Side-chain replacements in a minibinder for a bacterial mRNA interferase

The binder covers a mixed surface on a bacterial mRNA interferase: a partly nonpolar patch of strands bordered by basic residues, a loop rich in hydrophobic side chains, and an acidic stretch near the C-terminus.

Target sequence: MLSHPPRQWHVYVVDLAPRVGTKPGKQRPCIAVQPSEFAEAGHPSTVILPLTSRVIPTDAFPLRVRIPAGVGGLKRESDALVDQILAWDNSLFREELGWLPEAVQDALRRAMIDFLDLGE

Starting binder sequence: HRTYREKVQRLFELEQLHLFGEGEDEDDGALTEEDEAELFRLAGEVAAEFRARRFVRRNFGEEVEDAIFN

Structure prediction before any mutation:
């Protein structure tokens, strides 16, 4: 359980498939893209982009955004899966790994604007 | 020989299995090597076609997009 609500542009370990019976759970790094103010005000879920270290060698814009190793507390180079944007319960956020630099935030903004056809 | 629609649906299926499927560790378990290779190919192919279709639709309209791609 986090000591504070999820914060925008931070990377979290998130429990995407909680353990059920003897089946193992599945935790994954994810990027919080929702403005921090909502979680601070008690909103119980946060919009995230899941990350995978199974990066692809080709340009996958706007479906994926490459995050370099060492950025945001990530040990491995990763892709953020923009087409898998989802809202997730704050109680399943397990650990804060780090903050994303502005250049990475801008890349994520551009991909989400394009994917969602928001005109900016 | 898959259509664009079939590729998009298959990509989503593989991504969901990768992200939420039963597995031992974060990037482990649910996909075979064959499925992972397919995911890699489809992600690149779908993204490229999505960009091309979006470009044509935005600049020339839906009717032109349909004529070119369908």
């Amino acid at each position: 359980m986090l000591s504070h609500p999820p914060r925008q542009w931070h990377v979290y370990v998130v429990d995407l498939a909680p353990r059920v019976g003897t089946k193992p759970g599945k935790q994954r790094p994810c990027i919080a893209v929702q403005p921090s103010e909502f979680a601070e005000a008690g909103h119980p879920s946060t919009v995230i982009l899941p990350l995978t270290s199974r990066v692809i060698p080709t340009d996958a814009f706007p479906l994926r955004v490459r995050i370099p190793a060492g950025v945001g507390g990530l040990k491995r180079e990763s892709d953020a899966l923009v087409d898998q944007i989802l809202a997730w319960d704050n109680s399943l956020f397990r650990e804060e790994l780090g903050w994303l630099p502005e250049a990475v935030q801008d890349a994520l903004r551009r991909a989400m604007i394009d994917f969602l056809d928001l005109g900016e | 020989h898959r259509t664009y629609r079939e590729k998009v649906q298959r990509l989503f299926e593989l991504e969901q299995l990768h992200l939420f499927g039963e597995g031992e560790d974060e990037d482990d378990g649910a996909l075979t090597e064959e499925d992972e290779a397919e995911l890699f190919r489809l992600a690149g192919e779908v993204a490229a076609e999505f960009r091309a279709r979006r470009f044509v639709r935005r600049n020339f309209g839906e009717e032109v997009e349909d004529a070119i791609f369908n």

The binder has 70 residues. Its first helix meets the target around R28 and Q84, a connecting loop passes target S53, and its second helix runs along target I56 to L63 toward D114 and D117. All structures and binding effects here are computed predictions, not experimental findings. Each design is made from and compared with the parent, the best design so far.

1. If the binder undergoes F50->S/R54->L, its complex with the target is predicted to form more readily. In the second helix, S50 gives up the phenylalanine's contact with target P62. L54 rests against target D114, where arginine made a salt bridge and a hydrogen bond. Elsewhere, binder G21, D27 and F40 gain contacts with target K26, S53 and P57, respectively. These gains may outweigh the local losses, but neither replacement can be credited alone. This design becomes the parent.

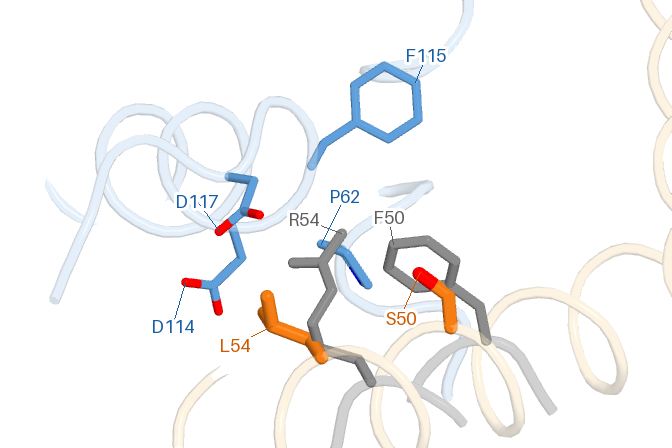
F50->S/R54->L near target P62, D114, F115 and D117, with old side chains gray, new ones orange and target residues blue. In every panel, a dashed line is a polar contact in that particular model; the discussion ignores those that don't recur across predictions.

2. Adding F20->Y to the binder should make binding essentially no different. At the end of the first helix, either ring lies against target L16, and the added hydroxyl finds no steady partner. The parent is kept.

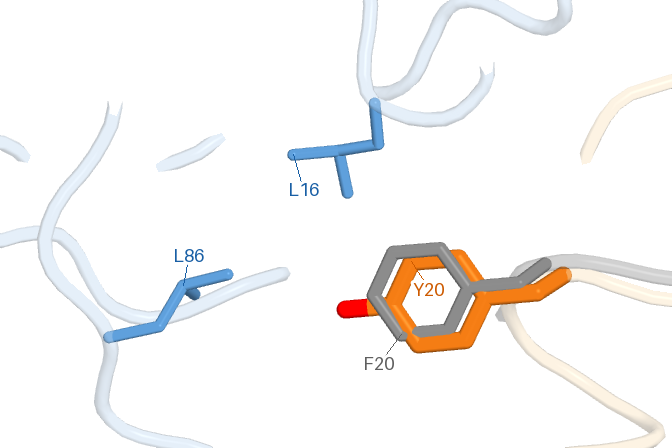
F20->Y beside target L16 and L86.

3. Computed for V46->M: much weaker binding to the target. Valine in the second helix sits against target L63, whereas methionine only grazes it. Binder R58 also loses its salt bridge to target D117, although binder S50 and R51 gain contacts. A short, branched side chain seems to fit here better than a long, flexible one, and V46 stays.

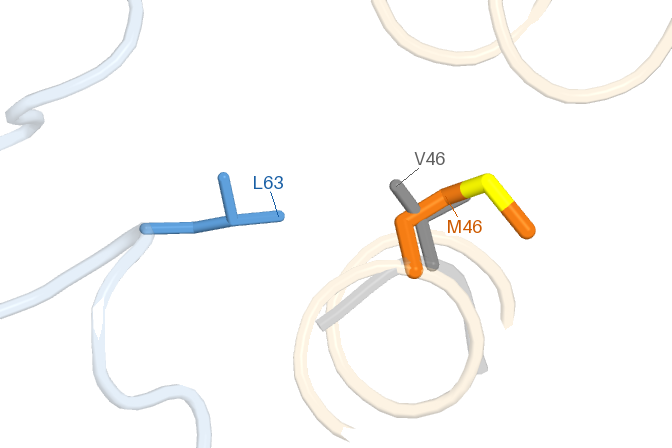
V46->M beside target L63.

4. L39->D greatly weakens predicted binding to the target. This second-helix leucine only brushes target R64, and the aspartate design cannot be placed reliably, so contacts do not explain the result. Leucine may support the binder's own fold, which a charged residue with low helix propensity could unsettle. The parent stands.

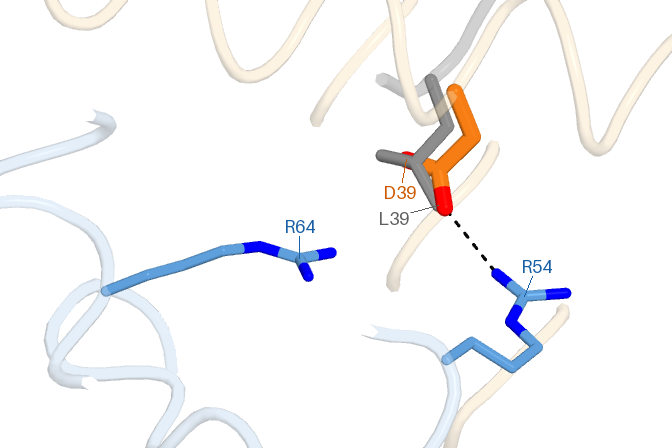
L39->D near target R54 and R64.

5. With D27->N/A47->V, the complex is expected to form far less readily. In the parent, loop residue D27 makes salt bridges with target R28 and R76 and hydrogen bonds with T52 and S53, while second-helix A47 nestles against target A60 and L63. The new arrangement is too uncertain to read. Losing the charge or crowding the alanine's space could each be costly, and neither replacement is kept.

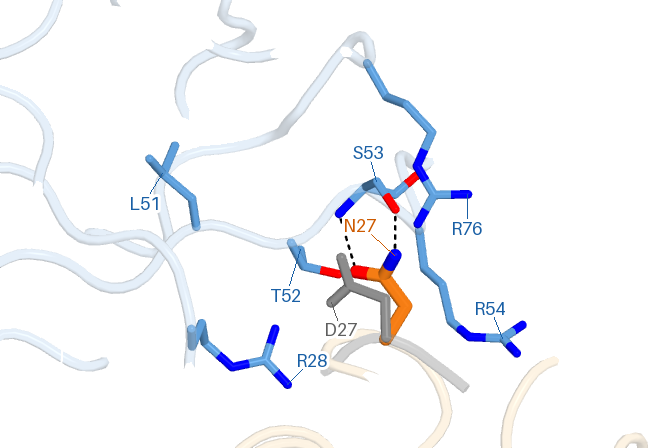
D27->N among target R28, T52, S53 and R76.

6. Introducing F40->M should make binding much weaker. From the second helix, phenylalanine spreads across target R54, V55, I56 and P57, while methionine retains only I56. A broad, flat ring apparently covers this loop in a way that a slender chain cannot, even though both are hydrophobic. F40 stays.

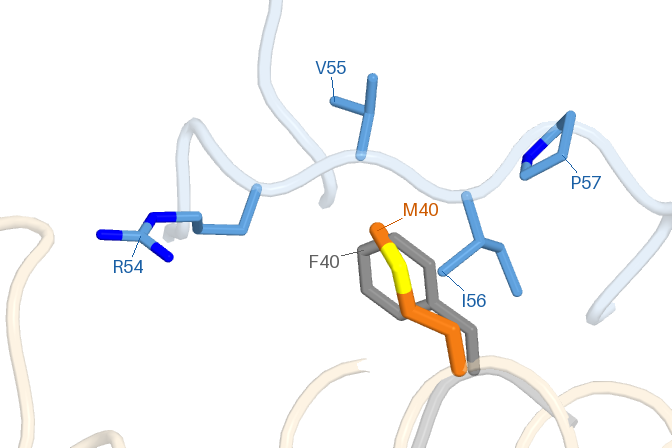
F40->M beside target R54, V55, I56 and P57.

7. The prediction for R51->E is much weaker binding. This second-helix arginine pairs with target D59, lies against F61 and hydrogen-bonds to that residue's backbone. Glutamate instead touches target P62 and brings its negative charge near D114. Binder L54 and R57 also lose contacts with target D114 and D117, respectively. Charge reversal probably turns attraction into repulsion in this acidic region, and the parent is retained.

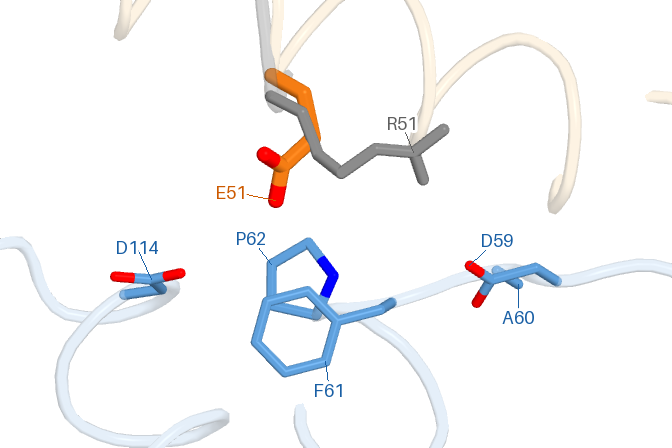
R51->E near target D59, F61, P62 and D114.

8. F20->I sharply weakens modelled binding. Isoleucine only skims target L16 and K26, where phenylalanine was seated against L16, and binder F40 loses contact with target V55. Since tyrosine is tolerated here, the position seems to need the reach or shape of an aromatic ring. The replacement is dropped.

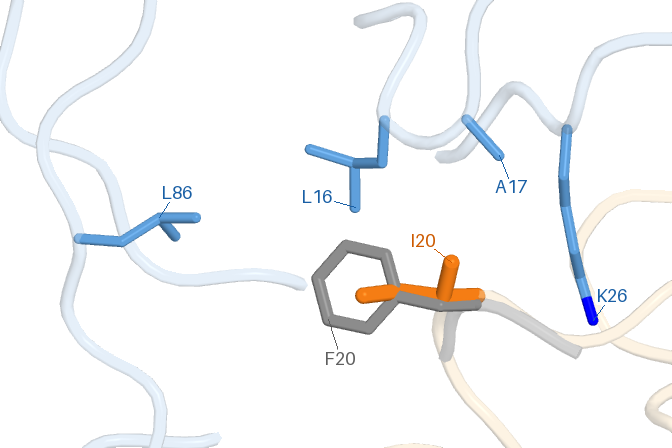
F20->I near target L16, A17, K26 and L86.

9. If the binder takes A43->M/R57->N, the complex is predicted to form far less readily. Both sit in the second helix. Alanine makes only glancing contact with target I56, A60 and L63, while methionine presses against these and R64. N57 loses the arginine's salt bridge to target D117. Added packing therefore does not guarantee a gain, though crowding and the lost charge cannot be separated as causes. The parent stays.

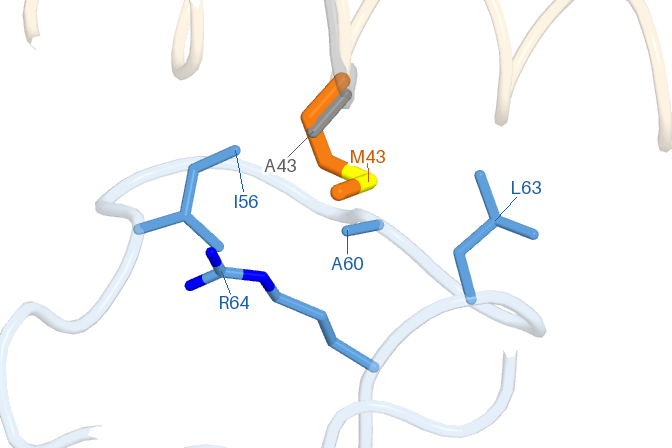
A43->M among target I56, A60, L63 and R64.

10. Adding H18->E/E22->P should make binding much weaker. First-helix E18 preserves the histidine's hydrogen bonds to target K26, R28 and T52 and adds a salt bridge to target R54. Loop position 22 merely shifts its faint contact from target K23 to K26. However, binder E26 and D27 lose hydrogen bonds to target R28 and the S53 backbone, respectively. Proline's rigidity or the new charge might displace the loop, and neither is carried forward.

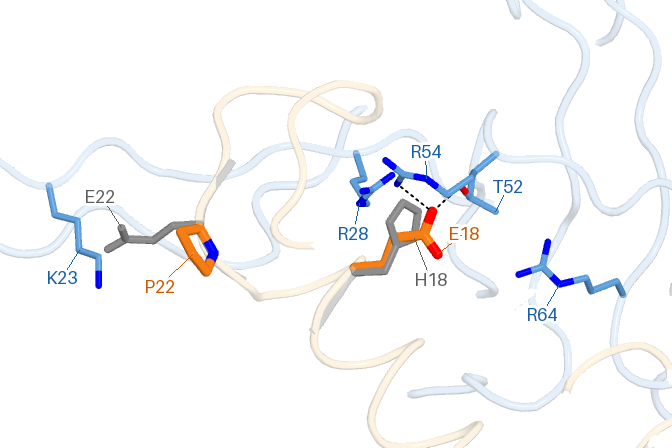
H18->E/E22->P near target K23, R28, T52 and R54.

11. Computed for F20->I/A43->I: much weaker binding. Binder I20 trades packing against target L16 for a backbone hydrogen bond to K26, while binder I43 meets target I56, A60 and R64 more fully than alanine. Binder H18 and E26 lose backbone hydrogen bonds, although L19 gains one. F20->I is already very unfavorable alone, so the effect of I43 remains unclear. The parent is unchanged.

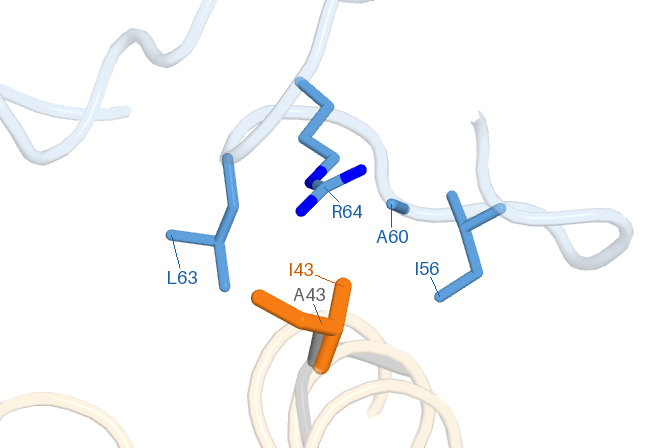
A43->I among target I56, A60, L63 and R64.

12. S50->Y strengthens predicted binding to the target. Serine has no lasting contact, whereas tyrosine reaches from the second helix to lie against target P62 and F115 and hydrogen-bond to the backbone of D114 and F115. The gain probably comes from combining a ring that covers nonpolar surface with a hydroxyl that meets backbone polar groups. This design, which still carries L54, becomes the parent.

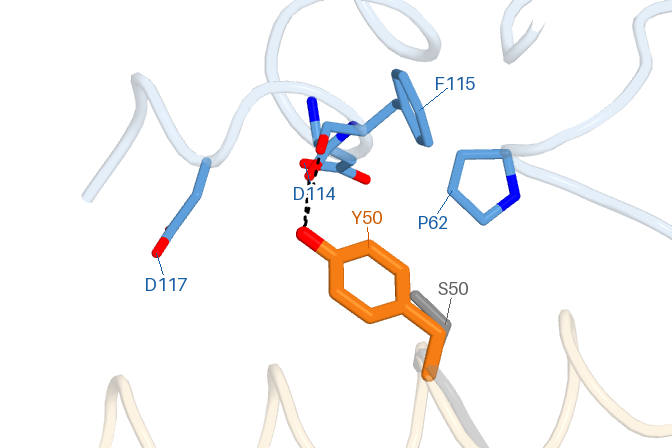
S50->Y near target P62, D114, F115 and D117.

13. After L19->W, the complex is expected to form less readily. Leucine in the first helix fits among target R28, P50, L81 and Q84. Tryptophan keeps those neighbors and also reaches target L16, but binder F20 loses its own contact there and binder E26 loses its backbone hydrogen bond to target R28. The larger ring appears to push nearby binder residues aside. L19 stays.

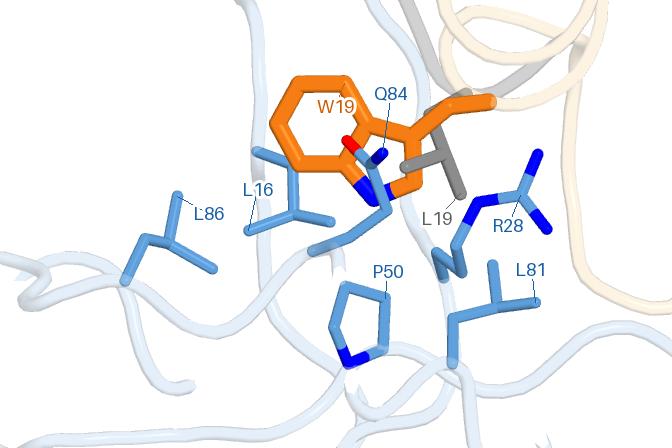
L19->W among target L16, R28, P50, L81 and Q84.

14. Introducing H18->D/L19->W should make binding weaker. Binder D18 keeps the hydrogen bond to target T52 and gains a salt bridge to target R54, but loses its backbone bonds to K26 and R28. Binder W19 contacts target L16, P50 and R28, leaving L81 and Q84. Tryptophan is unfavorable alone, and aspartate evidently does not rescue it. The parent stands.

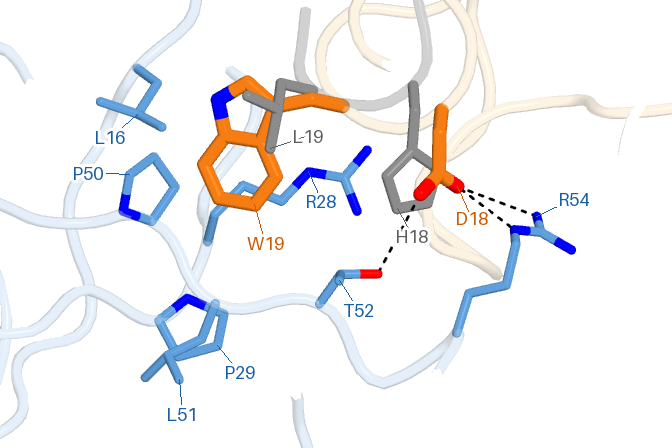
H18->D/L19->W near target L16, R28, P50, T52 and R54.

15. Computed for F20->Y, now in the parent carrying Y50: essentially unaltered binding. Tyrosine again preserves the contact with target L16, supporting the idea that the ring matters here and the hydroxyl adds little. F20 is retained.

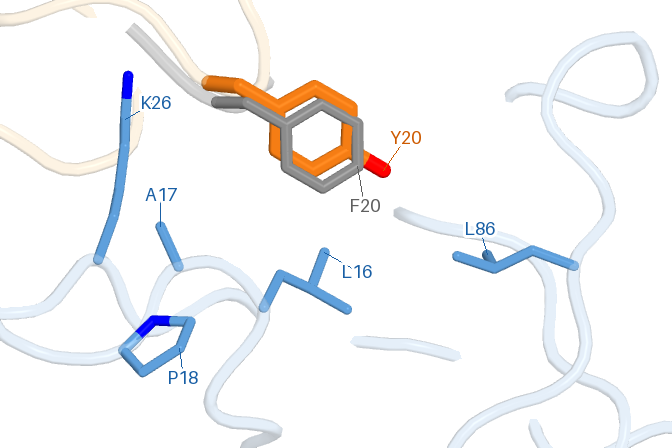
F20->Y near target L16, A17, K26 and L86.

16. E22->W/R51->P weakens modelled binding. Binder W22 replaces a salt bridge to target K23 with packing. Binder P51 loses the arginine's hold on target D59 and F61 and scarcely reaches P62, and proline may also distort the second helix. Binder E26 and D27 lose hydrogen bonds as well. Either replacement could contribute, and both are dropped.

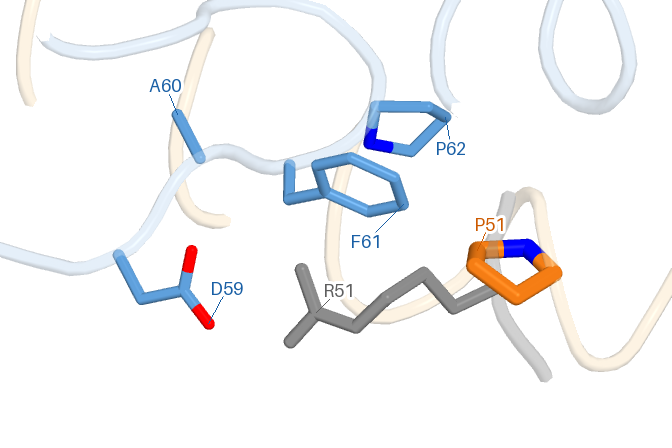
R51->P beside target D59, A60, F61 and P62.

17. If the binder undergoes A43->K/R58->E, its complex is predicted to form less readily. Binder K43 lies along target I56, L63 and R64 and forms a salt bridge with D83, but approaches the positive charge of R64. Farther along the helix, E58 loses the arginine's salt bridges to target D114 and D117 and places a negative charge near D114. These costs plausibly outweigh the new contacts, though each replacement's share is unknown. The parent stays.

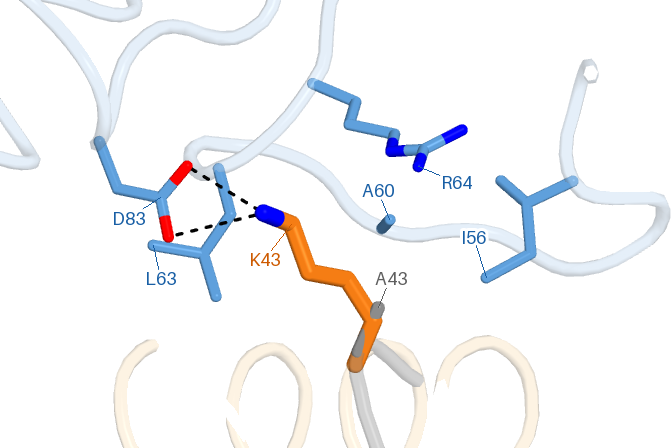
A43->K among target I56, L63, R64 and D83.

18. Adding E26->M should leave binding about the same. This loop position keeps its backbone hydrogen bond to target R28 and its contact with P29. Methionine adds packing against R28, while binder D27 loses a hydrogen bond to the backbone of target S53. Position 26 may be tolerant because its hydrogen bond comes from the main chain. The replacement is not kept.

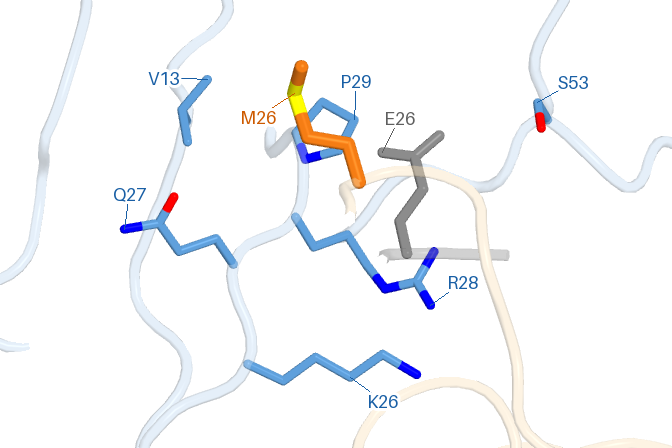
E26->M near target Q27, R28, P29 and S53.

Design 12 is the best overall. It differs from the start by F50->Y/R54->L, is predicted to bind much more strongly, and has a confidently modelled interface.

Final binder sequence: HRTYREKVQRLFELEQLHLFGEGEDEDDGALTEEDEAELFRLAGEVAAEYRARLFVRRNFGEEVEDAIFN

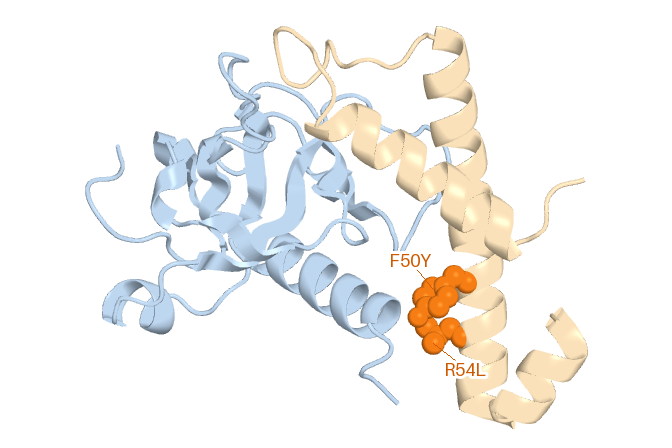
The whole final complex, with the target pale blue, the binder pale orange and the changed side chains, Y50 and L54, as orange spheres.

Against this target, the predictions favor nonpolar side chains matched in shape to their sites: binder L19 among target P50, L81 and Q84, phenylalanine or tyrosine at binder position 20 against target L16, binder F40 across target R54 to P57, and compact binder V46 against target L63. At binder position 50 they favor tyrosine, which offers both packing and hydrogen bonds to the target backbone.

They also favor complementary charge, most clearly binder R51 beside target D59. The case for keeping binder R57 and R58 near the acidic C-terminal stretch, H18 and D27 near target T52 and S53, and small residues at binder positions 43 and 47 is less direct, because each changes only alongside another residue. The same caution applies to binder L54. The changes to avoid are negative charge facing the acidic region, aspartate at binder position 39, loss of the rings at 20 and 40, and extra bulk that gains contacts at its neighbors' expense.